Target, the guanosine-3',5'-bis(diphosphate) 3'-pyrophosphohydrolase MESH1: MEALHPTAKLMQGLQFAASKHRTQLRKDNETPYINHPINVATILAVEGGISDENVLIAALLHDTVEDTDTTFEEIAQHFGEEICAIVREVTDDKTLRKQERKRLQIEHAASSSENAKLVKLADKLDNLRDLNRKAPIGWTPERQEQYYVWAKKVVDNMRGTNVELERELDEIFKTKKLL

Starting design, a 71-residue minibinder: SPEEEREEARRAYEALREHLDRLRERVGEAERRGKGKLAEQLRKLFGALLPLWVRYKDEYDELEAALRRRQ

Here is the predicted structure of the unmutated complex.
């Protein structure tokens, strides 16, 4: 297979995210966290048909402020205001309790920019695929079911954004009897 | 500790190898389906991931060699 030379910005985005998430693991305590941003960007490109690099780079960076010591100022300095604006829209306010953050994701989904909706759809798709493969340590079947129900509420507020991503999400929701 | 750093490096380069393998498969599929623009985009993603994989593989190899010398 012949590799093509990536743009400097795409390479910088991946290197930045990998560095920031270096020691972080997914909730299975085994999988490197960097898998998730890479999956989200890949989902957007492959399944969503998205070629806009700003969207792909925002997907790579989307958990850096939320989960690491990265600041929005740092993202704006390295990647510009357009990418920073997308990351800002997809970053939860960690000063709030988890239940409030989940409620606000539902409430704010419909008013998100098109680019933020794309990242949010791909993010939900990867997380639901991970849940299908292996539940986080300590999750009961009831908690898993609640996650699918919550995720569907968020996705439903972003309908009309990307037919392909929504179809993939709906295949999962069908298997969980939510459609 | 150097053992922990080796394990972190191992997890990272193995996860990146899996992504590279999946991208290679998807490029082949896109080419067979006549989706040249998709294949081009996937080859760019592969090109971005490859240097990162090399970096973590080199890190692992260096840590492994250092730890073997301590035994």
């Amino acid at each position: 297979m012949e590799a093509l030379h990536p743009t400097a910005k795409l390479m910088q985005g991946l290197q930045f995210a990998a560095s920031k998430h270096r020691t972080q693991l997914r909730k299975d305590n085994e999988t490197p966290y960097i898998n998730h941003p890479i999956n989200v960007a890949t989902i957007l490109a492959v399944e969503g048909g998205i070629s806009d690099e700003n969207v792909l780079i925002a997907a790579l960076l989307h958990d850096t402020v939320e989960d690491t010591d990265t600041t929005f100022e740092e993202i704006a300095q390295h990647f510009g205001e357009e990418i920073c604006a997308i990351v800002r829209e997809v970053t939860d306010d960690k000063t709030l309790r988890k239940q409030e953050r989940k409620r606000l994701q539902i409430e704010h989904a419909a008013s998100s920019s098109e680019n933020a909706k794309l990242v949010k759809l791909a993010d939900k798709l990867d997380n639901l695929r991970d849940l299908n493969r292996k539940a986080p340590i300590g999750w009961t079947p009831e908690r898993q079911e609640q996650y699918y129900v919550w995720a569907k509420k968020v996705v439903d507020n972003m309908r009309g954004t990307n037919v392909e991503l929504e179809r993939e999400l709906d295949e999962i929701f069908k298997t969980k009897k939510l459609l | 500790s150097p053992e922990e750093e080796r394990e972190e490096a191992r997890r990272a380069y193995e996860a990146l190898r899996e992504h590279l393998d999946r991208l290679r498969e998807r490029v082949g599929e896109a080419e067979r389906r006549g989706k040249g623009k998709l294949a081009e985009q996937l080859r760019k993603l592969f090109g971005a991931l490859l240097p990162l994989w090399v970096r973590y593989k080199d890190e692992y190899d260096e840590l492994e060699a250092a730890l073997r010398r301590r035994q």

The site on MESH1 combined helical surfaces, including L10, L14, A18, N35, I38 and V46, with loops around R22 to P32 and G49 to S51. The binder's first helix lay against the R22 to P32 stretch and the helix carrying N35. Its second helix ran from the target's N-terminus, across L14 and A18, to R22. All structures and binding changes here came from a computational model judging predicted interfaces, and none was measured. Each round was compared with the parent, the best design up to that point. Substitutions always refer to the binder.

Consider round 1, E8→R/R43→L, which was predicted to worsen binding greatly. In the parent, E8 had rested on target T23, while R43 had lain along the target's N-terminus and hydrogen bonded to the backbone of E2 and L4. The variant could not be placed with confidence, and neither substitution could be blamed alone. The starting design remained the parent.

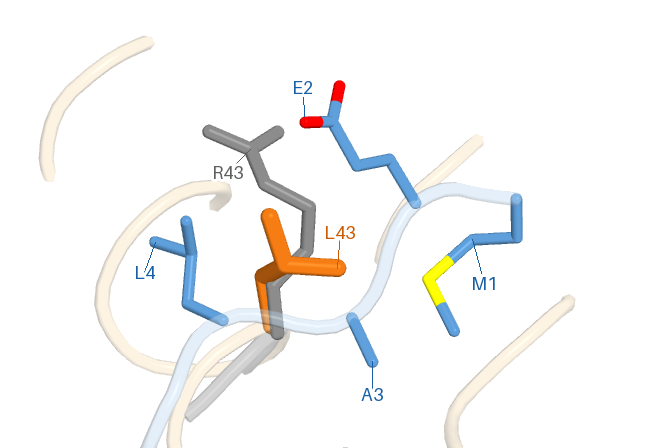
R43→L laid onto the parent's pose beside target M1, E2, A3 and L4, with the old side chain gray, the new one orange and target residues blue. The close-ups each come from a single predicted structure, whose polar contacts are dashed; some don't hold up in repeat predictions, and the text doesn't count them.

When R11→I went ahead in round 2, the parent was by far the better predicted binder. R11, on the first helix, had packed against target L25 and P32, and the isoleucine variant had no reliable pose. A branched, purely nonpolar side chain may have been a poor match for this loop, with its polar backbone groups.

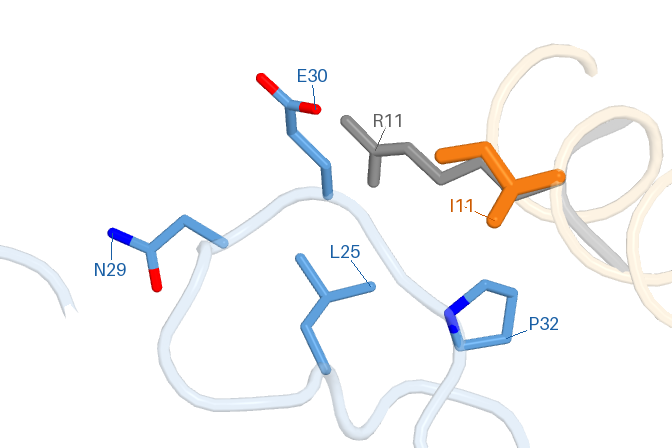
R11→I laid onto the parent's pose, with target L25, N29, E30 and P32.

Round 3, Q41→I against the parent: much stronger in the prediction. On the second helix, glutamine had hydrogen bonded to the backbone of target I50 and touched S51. Isoleucine gave up that bond, kept S51 and reached target L56. Nearby, binder K37 met S51 and binder L38 met A45 and V46, although binder L52 lost target L14. Nonpolar packing was apparently worth more here than the hydrogen bond. Q41→I was carried forward.

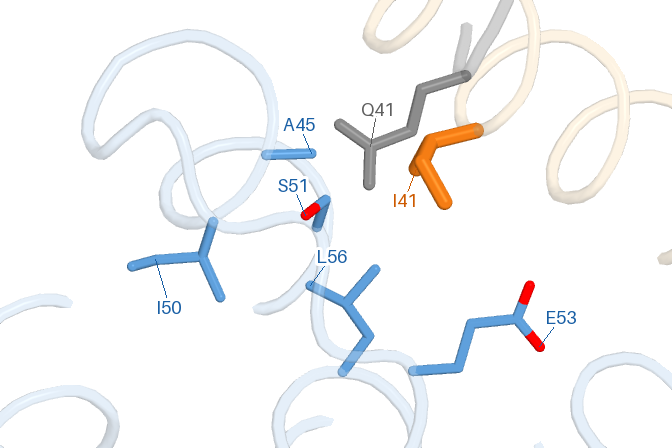
Q41→I among target A45, I50, S51, E53 and L56.

Round 4 made R55→H, which sharply worsened modelled binding. R55, on the second helix, had held no steady contact with the target, and histidine only grazed target R22. The contacts did not explain so large a loss.

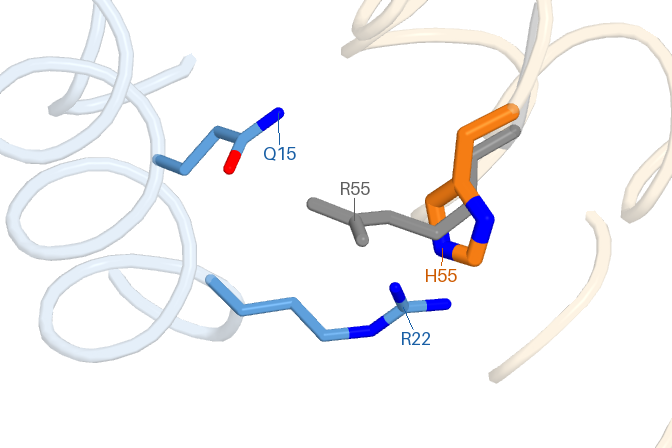
R55→H near target Q15 and R22.

With Y56→H in round 5, the parent stayed far ahead as a predicted binder. The tyrosine had only brushed target A18 and R22, yet the histidine variant could not be docked convincingly. The larger ring may have supported the binder's own structure, but such light contacts left the cause open.

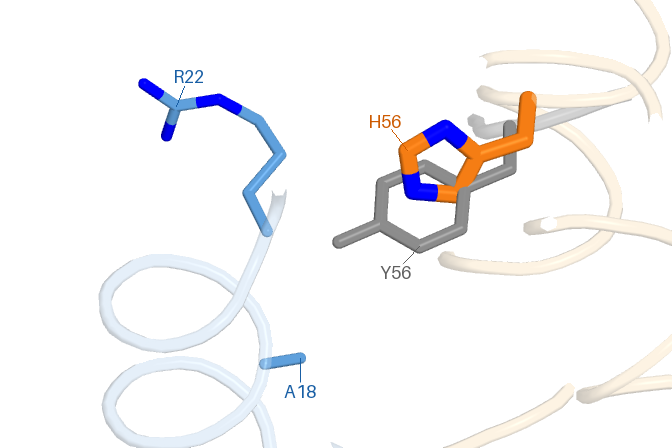
Y56→H beside target A18 and R22.

Round 6, E8→W against the parent: stronger by computation. Glutamate had scarcely reached target T23. Tryptophan packed against R22, T23, L25 and P32 and hydrogen bonded to the backbone of Q24. An indole offers a broad face and an NH donor, which plausibly suited a loop presenting both nonpolar surface and carbonyls.

Other contacts shifted too. Binder A12 replaced A15 against target P32, I41 reached target E53, and L52 regained target L14, while binder L38 eased away from A45 and V46. W8 joined I41 in the parent.

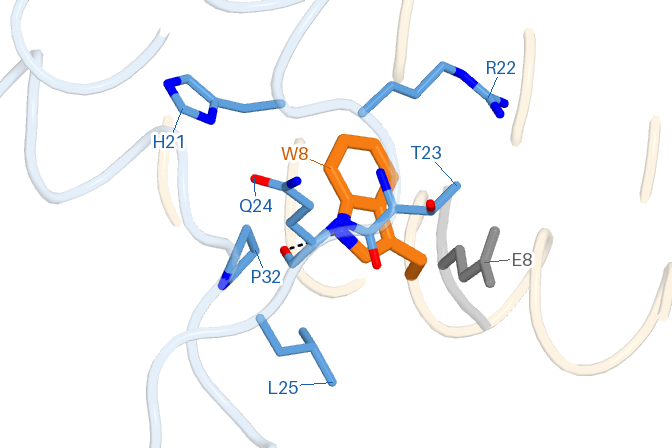
E8→W with target H21, R22, T23, Q24, L25 and P32.

Consider round 7, H19→W/R55→Y, which was expected to weaken binding severely. Binder H19 had hydrogen bonded to target N35 and packed against N35 and I38, and R55 by now had a hydrogen bond to target Q15. No trustworthy pose emerged for the variant. Bulkier rings may have disrupted these polar contacts, but their separate effects were unknown.

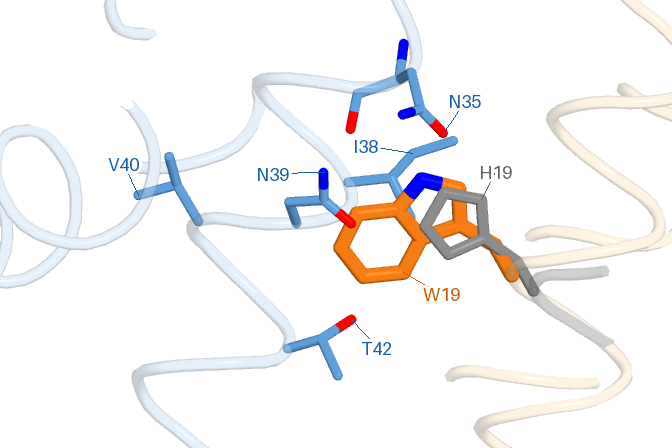
H19→W laid onto the parent's pose, with target N35, I38, N39, V40 and T42.

Once I41→N was made in round 8, the parent was much the better binder in the model. Isoleucine had packed against target E53 and L56, whereas asparagine merely skimmed S51. A new hydrogen bond from binder H19 to target N39 did not compensate. Both amides tried at position 41 had now trailed isoleucine, suggesting a preference for a hydrophobic side chain.

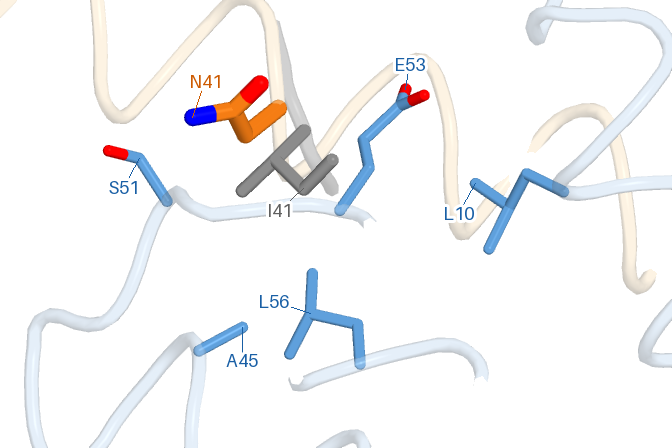
I41→N with target L10, A45, S51, E53 and L56.

Round 9, A12→K/L38→Q against the parent: about equivalent in predicted binding. Lysine touched target P32 as alanine had. At binder position 38, glutamine turned a faint contact with target A45 and V46 into hydrogen bonding with their backbone, and binder R24, V27 and E40 picked up the target's N-terminal residues. However, W8 lost its packing on R22 and its bond to Q24, and binder E59 lost its salt bridge to R22. Gains at one end may have offset losses at the other. Neither substitution was kept.

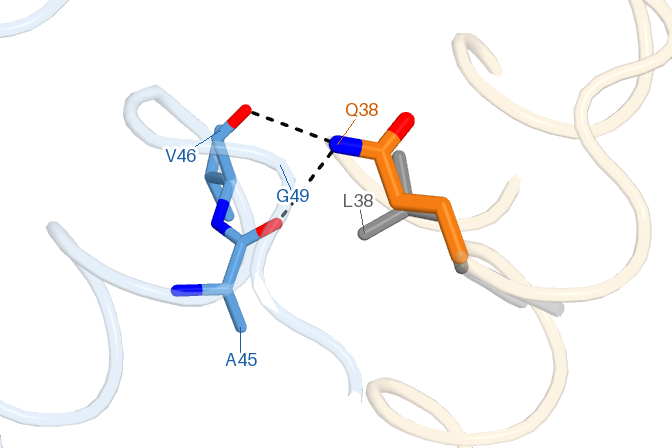
L38→Q beside target A45, V46 and G49.

Round 10 brought L52→F, which greatly lowered predicted binding. This second-helix leucine had sat against target L14 and A18, and with phenylalanine the placement became uncertain. Hydrophobicity alone was evidently insufficient, perhaps because a rigid ring fitted poorly where the helices came close.

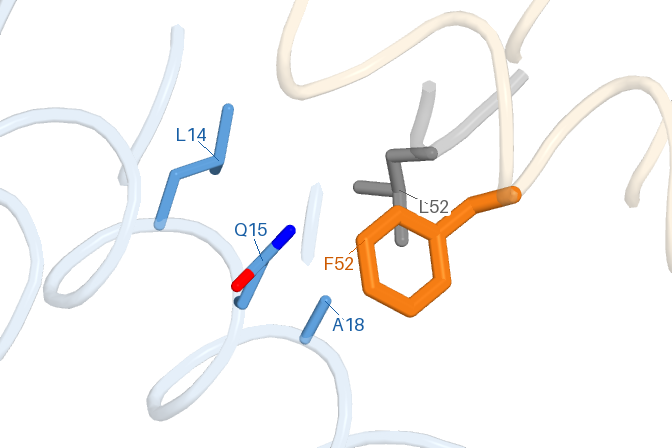
L52→F facing target L14, Q15 and A18.

When H19→V went ahead in round 11, the parent remained a far better modelled binder. Valine's side chain could not supply histidine's hydrogen bond to target N35 and had less reach toward target I38, and no dependable pose was found. Together with round 7, this suggested that the position needed a polar ring of modest size.

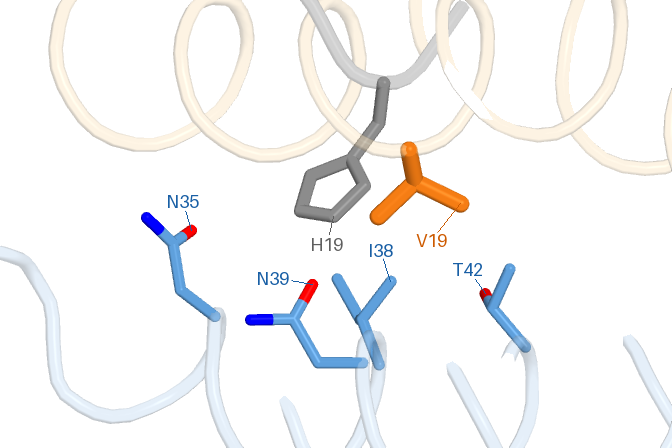
H19→V with target N35, I38, N39 and T42.

Round 12, L38→F/L52→T against the parent: much weaker in the prediction. Binder L38 had lightly touched target A45 and V46, and L52 had covered L14 and A18. The variant's position on the target was unresolved. The short, polar threonine may have left that patch poorly covered, though the phenylalanine could also have contributed.

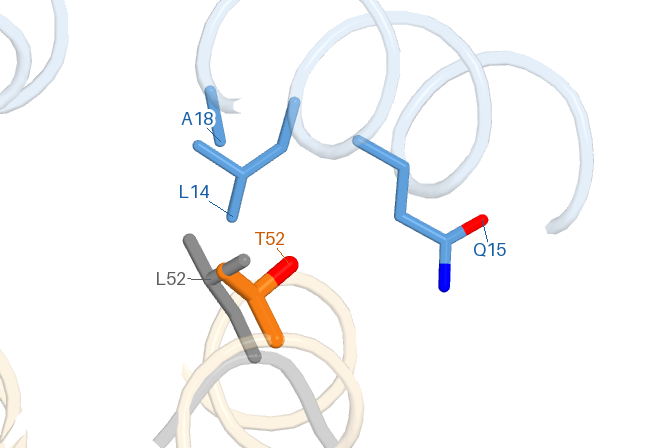
L52→T facing target L14, Q15 and A18.

Consider round 13, L52→H, which was computed to worsen binding heavily. Leucine's packing on target L14 and A18 gave way to an uncertain pose. Histidine brought both a flat ring and polar nitrogens, neither an obvious match for these aliphatic partners.

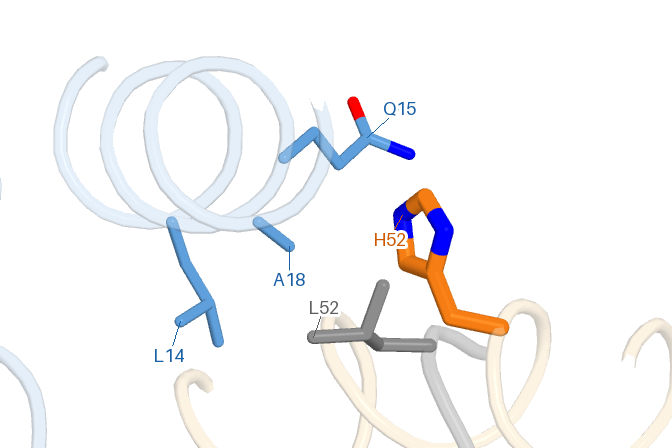
L52→H against target L14, Q15 and A18.

With L52→N in round 14, the parent again led by a wide predicted margin, and the model found no convincing arrangement. Asparagine is near leucine in size and branching, so the likely problem was polarity: the side chains of target L14 and A18 offered an amide no hydrogen bonds.

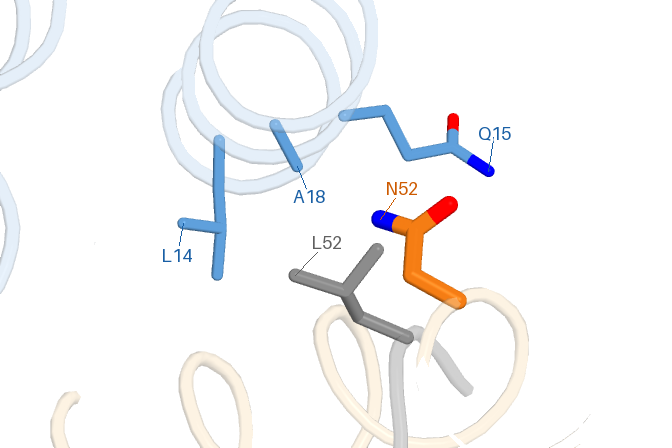
L52→N beside target L14, Q15 and A18.

Round 15, R11→N against the parent: roughly equivalent in modelled binding. In this parent, R11 had hydrogen bonded to the backbone of target N29 and E30 and packed against E30 and P32. Asparagine kept the E30 bond and the P32 contact. Elsewhere, binder H19 gained a bond to target N39, and R55 lost its bond to Q15. Beside the isoleucine of round 2, tested on an earlier parent, this suggested that polarity mattered more than charge or length. The parent kept R11.

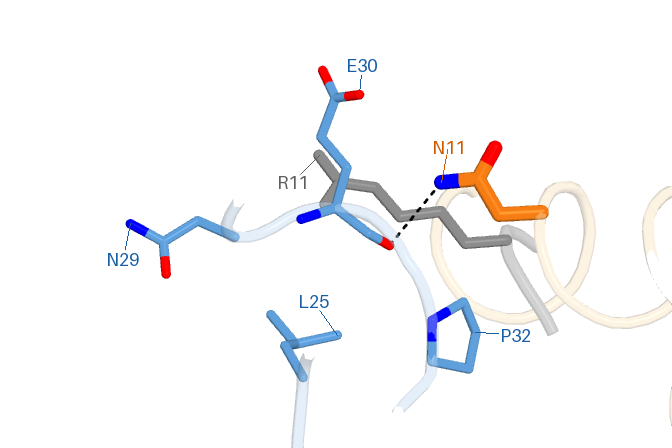
R11→N with target L25, N29, E30 and P32.

Round 16 made L52→W, which was predicted to weaken binding drastically. Where leucine had fitted against target L14 and A18, tryptophan left no credible pose. It was probably too bulky, in line with the phenylalanine result.

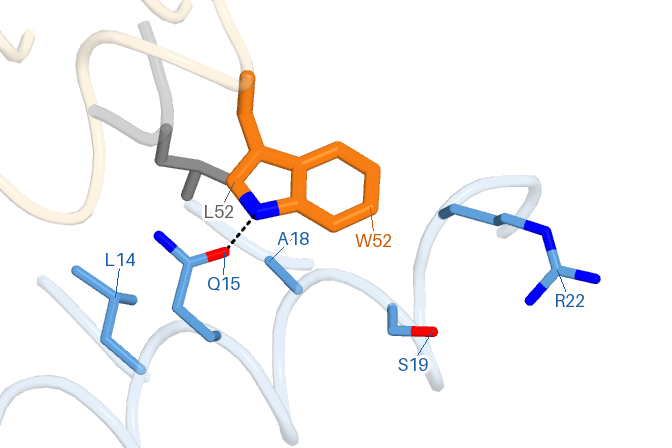
L52→W with target L14, Q15, A18, S19 and R22.

When R26→Y/R33→K went ahead in round 17, the parent was outperformed as a predicted binder. On the first helix, R26 had touched only target V46, while tyrosine covered T42 as well. Position 33 made no lasting contact as either arginine or lysine. A ring lying over those methyl-bearing residues was the likelier source of the gain, but no variant isolated it. Both substitutions were carried forward.

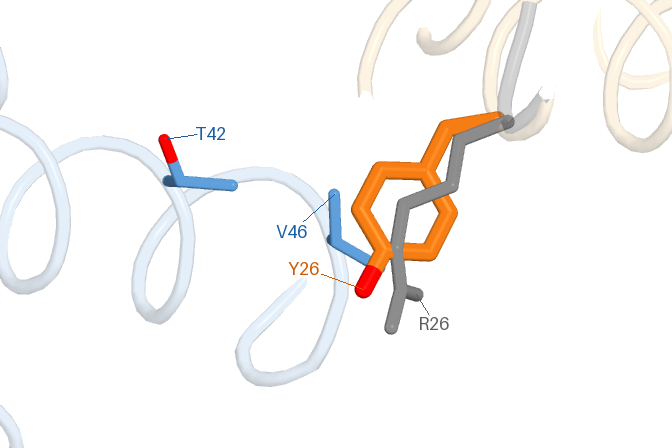
R26→Y beside target T42 and V46.

Round 18, L38→I against the parent: stronger in the prediction. Leucine had packed against target A45, whereas isoleucine lay against the loop of G49, I50 and S51, and binder L42 took up the A45 contact. Moving the side-chain branch closer to the backbone seemed to let the two neighbours share the surface better. Binder R55 lost its bond to target Q15, but the substitution was kept.

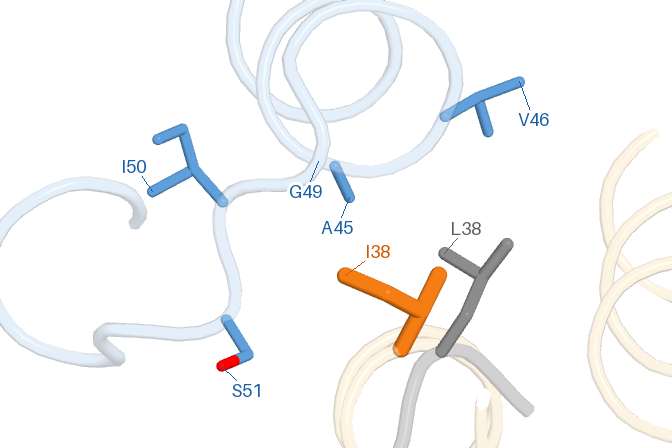
L38→I with target A45, V46, G49, I50 and S51.

The best design overall carried E8→W/R26→Y/R33→K/L38→I/Q41→I. It had a confidently modelled interface and was predicted to bind far better than the starting design.

Final design: SPEEEREWARRAYEALREHLDRLREYVGEAERKGKGKIAEILRKLFGALLPLWVRYKDEYDELEAALRRRQ

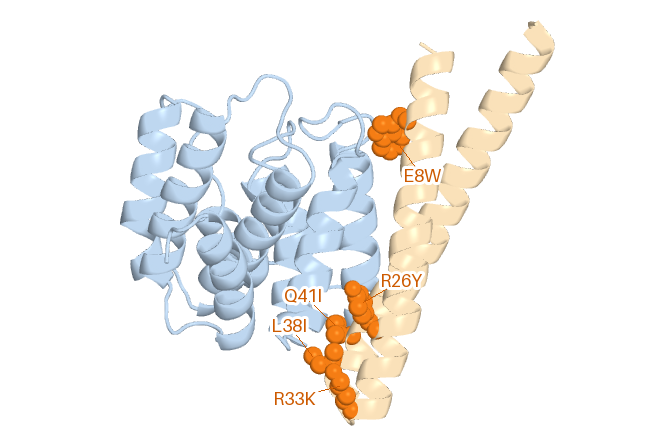
The whole final complex, with the target pale blue, the binder pale orange and the side chains that differ from the start as orange spheres.

On the binder's first helix, the predictions favored tryptophan at 8 against the target's R22 to P32 loop, and a polar donor at 11 for the backbone of target E30. They favored histidine at 19 beside target N35 and, less certainly, tyrosine at 26 over target T42 and V46.

On the second helix, they favored aliphatic packing: isoleucine at 38 against target G49 to S51, isoleucine at 41 reaching target L56, and leucine at 52 on target L14 and A18. Binder L42, A48 and L49 extended this nonpolar face, and K44 and E59 formed salt bridges with target E53 and R22, although none of these was varied.

The predictions argued against isoleucine at binder position 11, valine at 19, amides at 41, and aromatic or polar replacements at 52. They also disfavored histidine at 55 or 56, a reminder that residues with little visible contact were not necessarily free to change.